Mutating a minibinder against a Hymenobacter HEPN domain-containing protein

The starting design is a 63-residue minibinder that lays its first helix and first strand against a largely helical surface of its target, a HEPN domain-containing protein from Hymenobacter.

Target sequence: MPRNKAGYCMLPKTPEQKRVAMSMLTADRDMEAAETLLQASPHLYENIGFHCQQATEKYLKAVLVASSLPTPFIHDLTKLLLPLVQANLIQFSHQDLVEAAILNEFGVELRYETDDDPSYTSADLLTMATRFQTKLRPLAQAFLI

Starting binder sequence: MKKISELDFPANKGEPDRQVAEILKLVPILLVMNGFSPDTKPEFVYEFDDENNRLRVTLYVEP

This is the structural model for those sequences.
Amino acid sequence: MPRNKAGYCMLPKTPEQKRVAMSMLTADRDMEAAETLLQASPHLYENIGFHCQQATEKYLKAVLVASSLPTPFIHDLTKLLLPLVQANLIQFSHQDLVEAAILNEFGVELRYETDDDPSYTSADLLTMATRFQTKLRPLAQAFLI
Amino acid sequence: MKKISELDFPANKGEPDRQVAEILKLVPILLVMNGFSPDTKPEFVYEFDDENNRLRVTLYVEP
């Protein structure tokens, strides 16, 4: 759909558009939190992972709402991915699935016990979330325009 | 049996059972991506590679 005249983007947003905008805004803030923590305090592995998981969850929920798909109130990234795969709206690679399972480990509860030898770094977690952001955010953004 | 997916993870030596539980959540997605019902009962095989600290996971379906 072509871009409206300059004034059209100022039209009142629907309840669904307001929900998508909120989810994108808070996902963007989680990405910023993860980026800031990585730059200043990379040792805060669990906190960085939490924000990465939260950002991915919120981008997935934004796309689900924008696509008129059921958007359950859950933190499990795999349950959010399944309806998108079933609807064939987005192509997810095996790498995307592996990274979703990794990010899922940071979801519902904070871990107070550290993994003394994690197989991936705080920077790796942010890279995973960024891949999901790159794939998902434009679809949610298109719904708002 | 037909091999339909093979995934490779960095191994979580600290919490391997938790890692496996998270990986099992991918099964319905992998089934759908390969044209099967998400309720299909697959065989799911784990192979730990100590040398490279990797966990290889293979999904099989009987057609």

Every target residue named here is numbered 76 or higher, and lower numbers belong to the binder. On the binder's helix, Leu26, Ile29, Leu30 and Met33 gather around the target's Leu97, while Arg18, Glu22 and Lys25 make polar contacts. On the strand, Leu7 and Phe9 rest on the target's Val98, and Pro10 meets the target loop carrying Ser119 and Tyr120.

All structures and outcomes here are computed predictions, untested by experiment. Each mutant is made from, and compared with, the best design so far, called the reference.

1. Q: Is tyrosine in place of Glu6, with phenylalanine in place of Met33, deleterious to binding? A: Yes, the pair is predicted to be deleterious, and the starting design remains the reference. Position 6, on the strand, only grazes the target's His94 with either side chain. On the helix, Phe33 keeps methionine's contact with the target's Leu97 and also reaches Val85 and Phe92. That looks like a good hydrophobic match, so the contacts do not explain the loss.

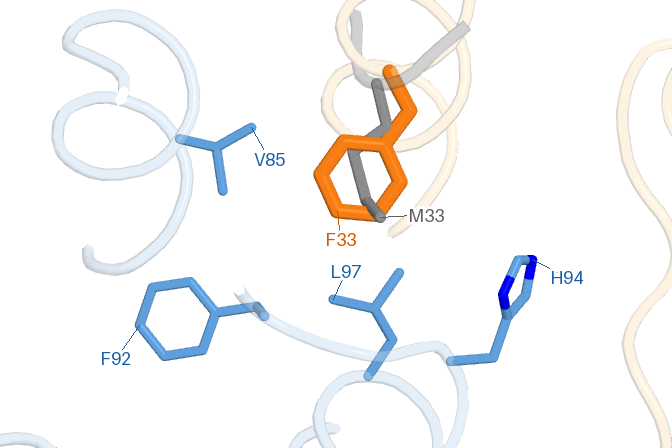
Phenylalanine in place of Met33 near the target's Val85, Phe92 and Leu97, with the old side chain gray, the new one orange and target residues blue. These views use one predicted model apiece and draw its polar contacts as dashes; only those that persist from model to model count as bonds in the text.

2. Q: Do tryptophan in place of Leu26 and tyrosine in place of Leu30 make a weaker binder? A: Yes, a far weaker one in the prediction, and neither is kept. In the reference, both helix leucines lie against the target's Leu97, and Leu26 also meets Ala101. The mutant cannot be placed reliably on the target. Large aromatic rings probably do not fit this part of the interface, though either mutation could be responsible.

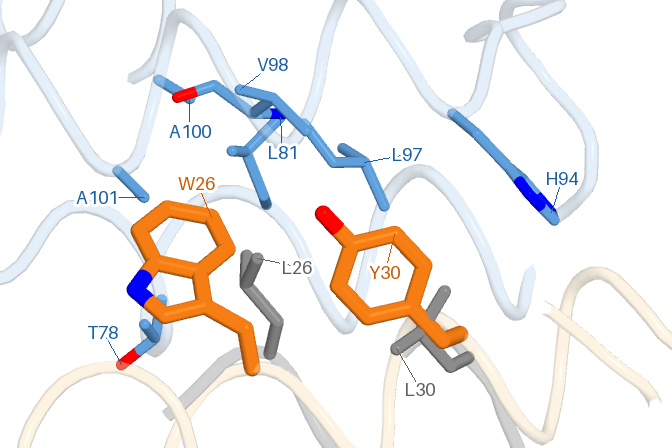
Tryptophan in place of Leu26 and tyrosine in place of Leu30, with the target's His94, Leu97 and Ala101.

3. Q: Is binding lost with glutamate in place of Leu7 and arginine in place of Asp8? A: Yes, predicted binding declines, so the reference stands. Leu7 rests on the target's His94 and Val98, whereas Glu7 hydrogen-bonds to His94 and leaves Val98. Position 8 hardly reaches the target in either form. The new hydrogen bond seems a poor trade for nonpolar cover over the valine.

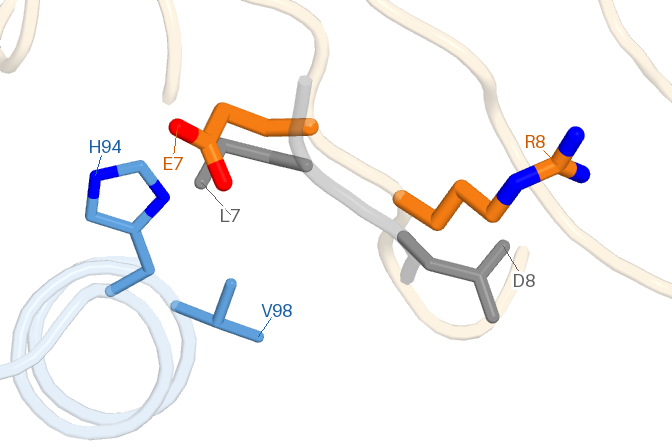
Glutamate in place of Leu7 and arginine in place of Asp8, beside the target's His94 and Val98.

4. Q: Is it favourable to have isoleucine in place of Phe9, glutamine in place of Ile29 and leucine in place of Asn53? A: No, the set is modelled as unfavourable and is dropped. Ile29 sits among the target's Thr78, Leu81, Leu82, Val85 and Leu97. Glutamine gains a hydrogen bond to Thr78 but loses Leu81 and Val85. Ile9 loosens the contact with the target's Val98, Leu53 gives up a hydrogen bond to its Ser119, and the whole binder shifts. A polar amide in a hydrophobic patch is one plausible cause among several.

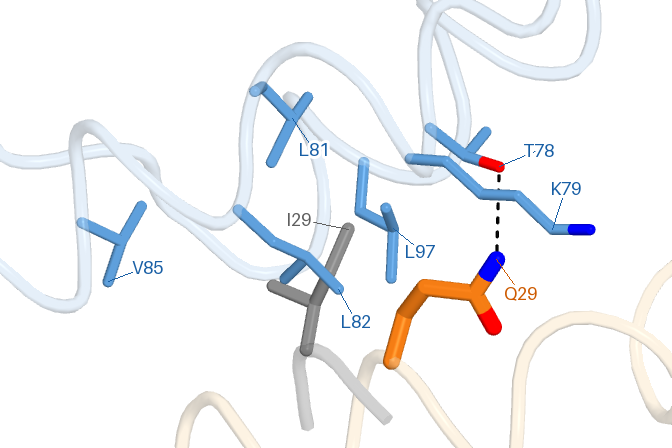
Glutamine in place of Ile29, among the target's Thr78, Leu81, Leu82, Val85 and Leu97.

5. Q: Are lysine in place of Pro10 and lysine in place of Asn53 deleterious? A: No, they are predicted to be advantageous, and this mutant becomes the reference. Pro10 touches the target's Ile102, Ser119 and Tyr120. Lys10 leaves Ile102 but adds backbone hydrogen bonds to Ser119 and Tyr120 and a salt bridge with Asp124. Unlike proline, lysine offers a backbone NH and a positive charge, which may explain the gain. Lys53, on the third strand, loses asparagine's bond to Ser119 and finds no lasting partner.

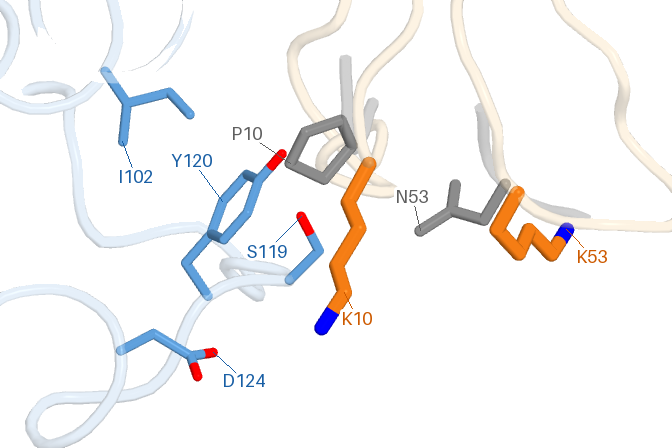
Lysine in place of both Pro10 and Asn53, with the target's Ile102, Ser119, Tyr120 and Asp124.

6. Q: Is the binder weaker with methionine in place of Glu6 and aspartate in place of Leu7? A: Yes, it is expected to be much weaker, and both are discarded. No dependable bound arrangement emerges. Glu6 is marginal to the interface, but Leu7 covers the target's His94 and Val98. As in mutant 3, an acid at position 7 accompanies a loss, suggesting that this spot needs a nonpolar side chain.

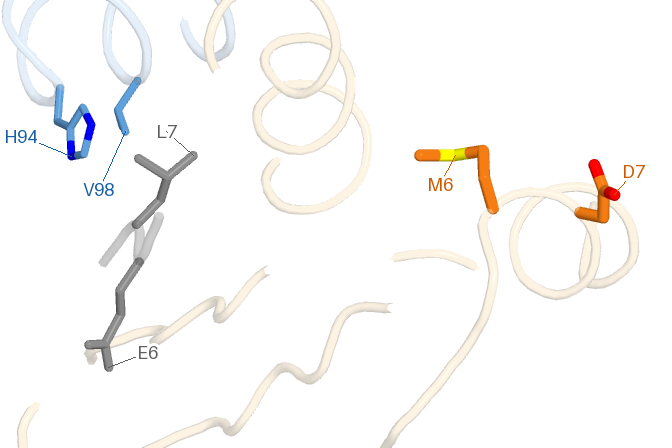
Aspartate in place of Leu7 and methionine in place of Glu6, laid onto the reference's pose beside the target's His94 and Val98.

7. Q: Is binding lost with proline in place of Glu15 and phenylalanine in place of Met33? A: No, computed binding is roughly preserved, and the reference is unchanged. Position 15 has no stable hold on the target before or after. Phe33 extends from the target's Leu97 to Val85, Phe92 and His94. Here, as in mutant 1, the ring's wider reach brings no evident benefit.

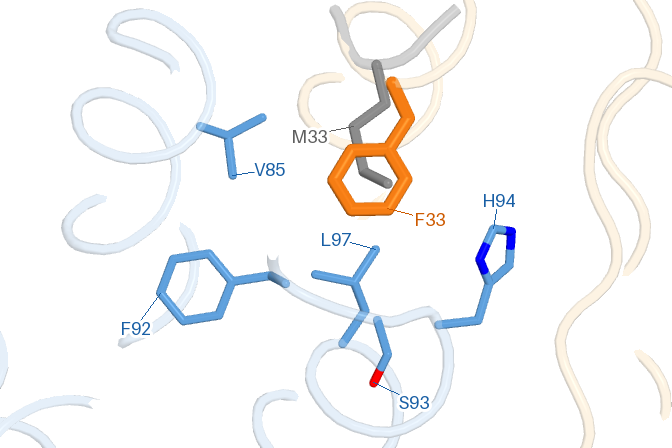
Phenylalanine in place of Met33, with the target's Val85, Phe92, His94 and Leu97.

8. Q: Are alanine in place of Ser5 and glutamine in place of Glu22 favourable? A: Yes, they are predicted to be favourable, and both enter the reference. Position 5 only brushes the target's His94 either way. On the helix, Gln22 keeps the contacts with the target's Ala101 and Glu105 and the hydrogen bond to Asn104, against which it now also rests. Removing a negative charge beside Glu105 plausibly eases repulsion. Elsewhere, the binder's Lys25 regains a salt bridge with the target's Asp76.

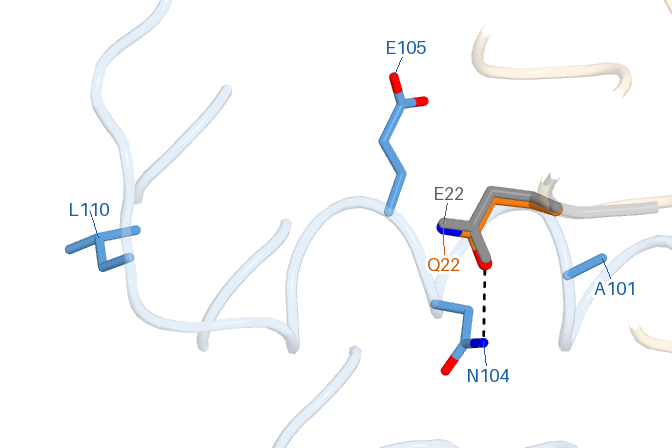
Glutamine in place of Glu22, next to the target's Ala101, Asn104 and Glu105.

9. Q: Is alanine in place of Lys10, with serine in place of Gln19, deleterious? A: Yes, the pair is modelled as deleterious and is not retained. Ala10 keeps its contact and backbone bond with the target's Tyr120, but loses Ser119 and the salt bridge with Asp124. Helix position 19 is peripheral in both forms, so removing the long, charged lysine is the likelier cause.

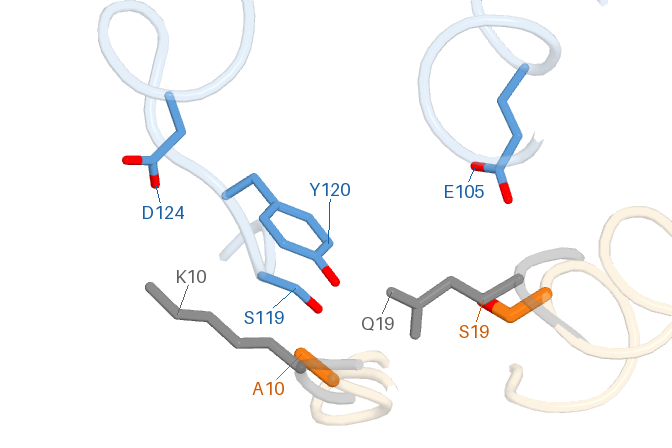
Alanine in place of Lys10 and serine in place of Gln19, with the target's Glu105, Ser119, Tyr120 and Asp124.

10. Q: Do glutamate in place of Asp8, serine in place of Ala11 and valine in place of Pro16 make a weaker binder? A: Not weaker; the prediction is in fact stronger, and all three carry forward. Loop residue Ser11 makes a backbone hydrogen bond to the target's Ser119, which alanine only skims. Position 8 stays marginal and position 16 makes no lasting contact, though replacing proline may alter the start of the helix. Nearby, Phe9 gains the target's Ala101 and Ile102, Asn12 trades bonds to Asp115 and Ser119 for one to Asp117, and Lys10 eases off Ser119. A local readjustment seems likely, with no single mutation earning the credit.

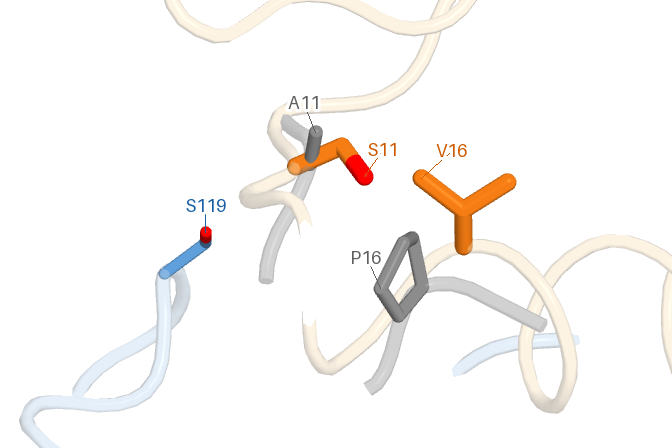
Serine in place of Ala11 and valine in place of Pro16, with the target's Ser119.

11. Q: Is binding lost with isoleucine in place of Leu7 and methionine in place of Phe9? A: No, predicted binding stays about the same, and the reference holds. Ile7 meets the target's His94 and Val98, just as leucine does. Met9 keeps the target's Val98 and Ile102 while exchanging Ala101 for Tyr120. Both mutations preserve the strand's hydrophobic face, which is probably why they are tolerated.

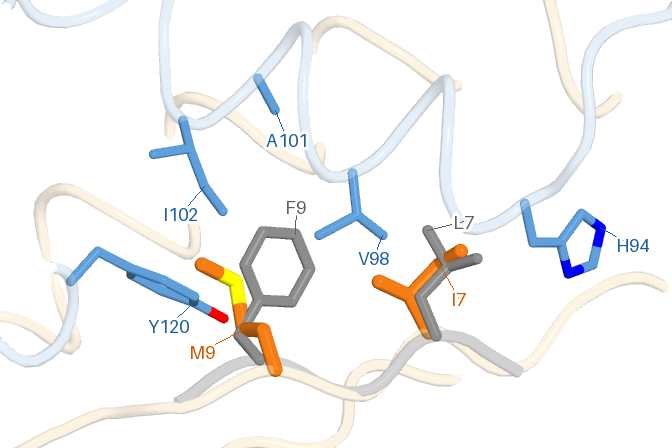
Methionine in place of Phe9 and isoleucine in place of Leu7, with the target's His94, Val98, Ile102 and Tyr120.

12. Q: Is methionine in place of Phe9 favourable alongside lysine in place of Pro38? A: Yes, the pair is computed to be favourable and gives the new reference. Met9 again trades the target's Ala101 for Tyr120. Loop position 38 grazes the target's Gln86 as proline, and Leu82 as well as lysine. On the helix, Ile23 gains the target's Val98 and Leu26 its Thr78. The contrast with mutant 11 hints that Lys38 helps, but position 7 also differs, and lysine's faint contacts offer no clear reason.

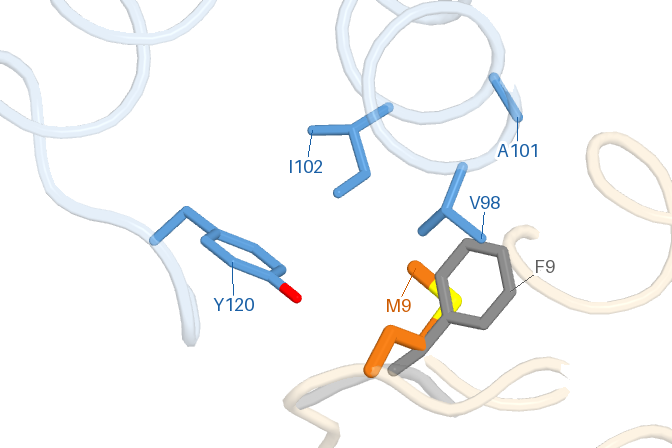
Methionine in place of Phe9, among the target's Val98, Ala101, Ile102 and Tyr120.

13. Q: Are tyrosine in place of Leu7 and leucine in place of Lys10 deleterious? A: Yes, they are predicted to be, and neither is adopted. Tyr7 keeps the target's Val98 but loses His94, and the helix contacts just gained by Ile23 and Leu26 disappear. Leu10 reproduces lysine's contacts with the target's Ser119 and Tyr120. Lys10 has no salt bridge in this reference, so a poorly fitting ring at position 7 is a reasonable suspect, although the lost charge may still matter.

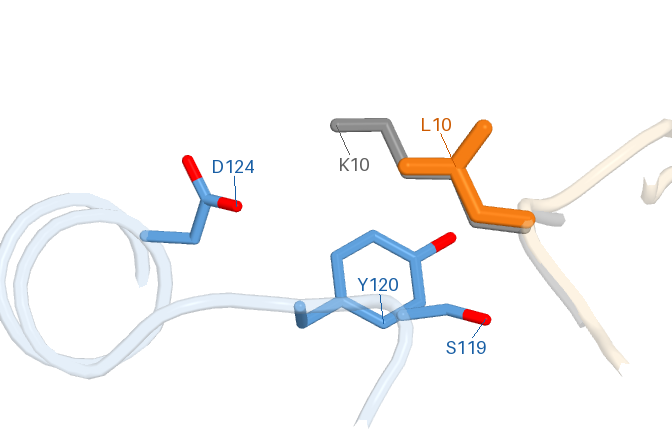
Leucine in place of Lys10, near the target's Ser119, Tyr120 and Asp124.

14. Q: Is the binder weaker with glutamate in place of Ala5, glutamate in place of Met9 and phenylalanine in place of Val32? A: Yes, it is modelled as far weaker, and the reference stays. The mutant has no trustworthy placement, leaving only the old contacts as a guide. Ala5 is peripheral, Met9 lies on the target's Val98, Ile102 and Tyr120, and Val32 touches its Gln86. Burying a charge at position 9 is probably costly, and the bulk of Phe32 may add to that.

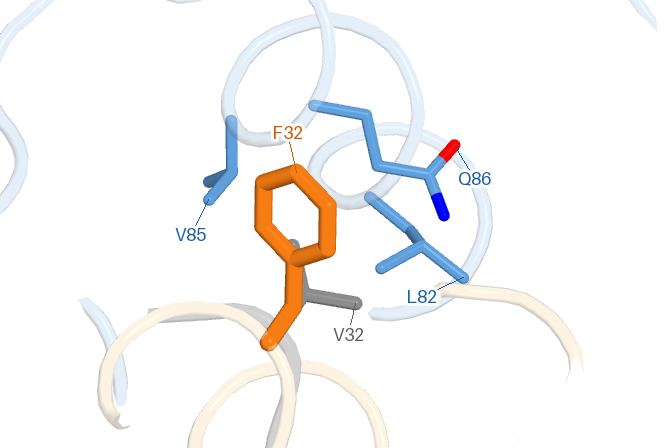
Phenylalanine in place of Val32, with the target's Leu82, Val85 and Gln86.

15. Q: Is binding lost with isoleucine in place of Leu26 and glutamine in place of Leu30? A: Yes, expected binding declines, and the pair is set aside. Ile26 retains the target's Thr78 and Leu97 but no longer reaches Ala101. Gln30 stays on Leu97 and adds a hydrogen bond to the target's His94. Meanwhile Pro28 and Ile29 lose the target's Leu82 and Leu81 respectively, suggesting that the leucines help seat the surrounding helix.

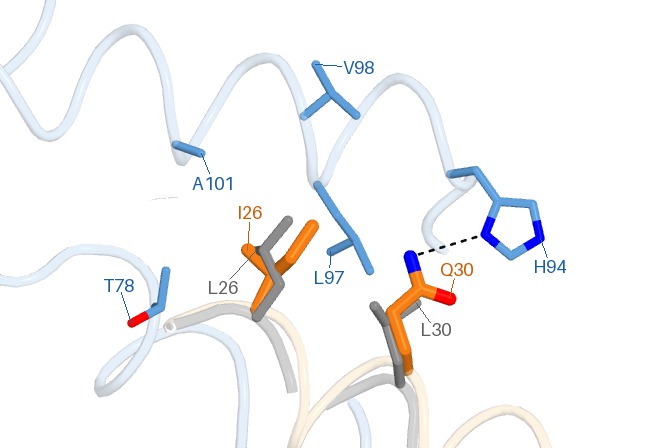
Isoleucine in place of Leu26 and glutamine in place of Leu30, with the target's Thr78, His94, Leu97 and Ala101.

16. Q: Is it favourable to have valine in place of Leu26, aspartate in place of Pro28 and methionine in place of Val32? A: No, the prediction is unfavourable, and none is kept. Like isoleucine, Val26 falls short of the target's Ala101. Asp28 largely gives up proline's contact with the target's Leu82. Met32 adds Leu82 and Val85 to its contact with Gln86, but Met33 comes off Leu97. The extra reach at position 32 apparently cannot make up for the nonpolar contacts lost along the helix.

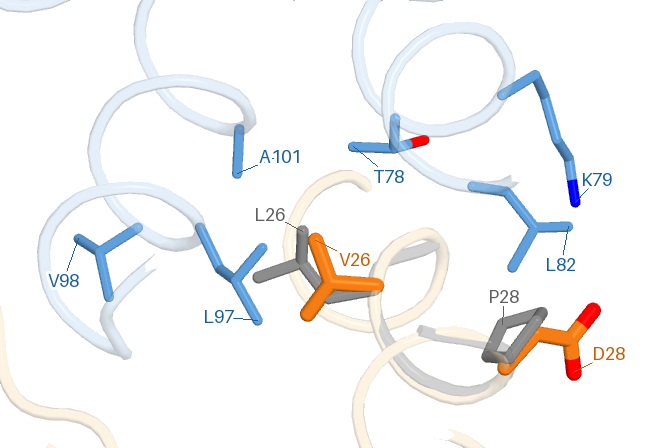
Valine in place of Leu26 and aspartate in place of Pro28, with the target's Thr78, Leu82, Leu97 and Ala101.

17. Q: Are aspartate in place of Glu15, glutamate in place of Lys25 and alanine in place of Leu30 deleterious? A: Yes, they are predicted to be highly deleterious, and the reference stands. In this reference, Glu15 rests on the target's Pro118 and Ser119 and hydrogen-bonds to Ser119, and the shorter aspartate loses that hold. Glu25 withdraws from the target's Thr78 and may be repelled by Asp76, an occasional partner of lysine. Ala30 scarcely reaches the target's Leu97. Ser11 and Arg18 also lose their links to the target loop, so the damage may have several sources.

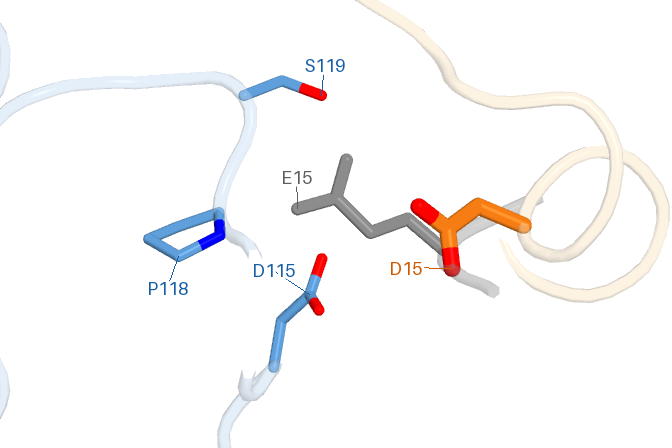
Aspartate in place of Glu15, near the target's Asp115, Pro118 and Ser119.

The best design overall is mutant 12, which is predicted to bind far better than the start and has a confidently modelled interface. It carries Ala5, Glu8, Met9, Lys10, Ser11, Val16, Gln22, Lys38 and Lys53.

Final binder sequence: MKKIAELEMKSNKGEVDRQVAQILKLVPILLVMNGFSKDTKPEFVYEFDDENKRLRVTLYVEP

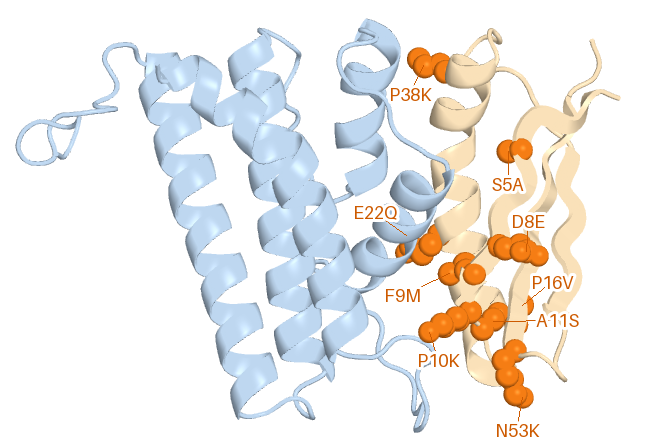
The whole final complex, with the target pale blue, the binder pale orange and the side chains that differ from the start as orange spheres.

Against this target, the predictions favour a helix that presents medium-sized aliphatic side chains to the patch around the target's Leu97. That means Leu26 reaching Ala101, Ile29 lying among Leu81, Leu82 and Val85, and Leu30 and Met33 alongside. On the strand, they favour leucine or isoleucine at position 7 and methionine or phenylalanine at position 9, covering the target's His94, Val98 and Ile102.

Around this hydrophobic centre, they favour neutral Gln22 beside the target's Asn104 and Glu105, Arg18 paired with its Glu105 and Asp115, and lysine at position 25. Lys10, Ser11, Asn12 and Glu15 hold the target loop from Asp117 to Tyr120, largely through hydrogen bonds involving backbone atoms.

Because the mutations come in groups, the warnings are inferences. The predictions argue against acids at binder positions 7, 9, 25 and 28, aromatic rings at 7, 26 and 30, beta-branched residues at 26, glutamine at 29 or 30, and shorter side chains at 10, 15 and 30. Above all, they disfavour giving up hydrophobic contact at the centre in exchange for a new hydrogen bond.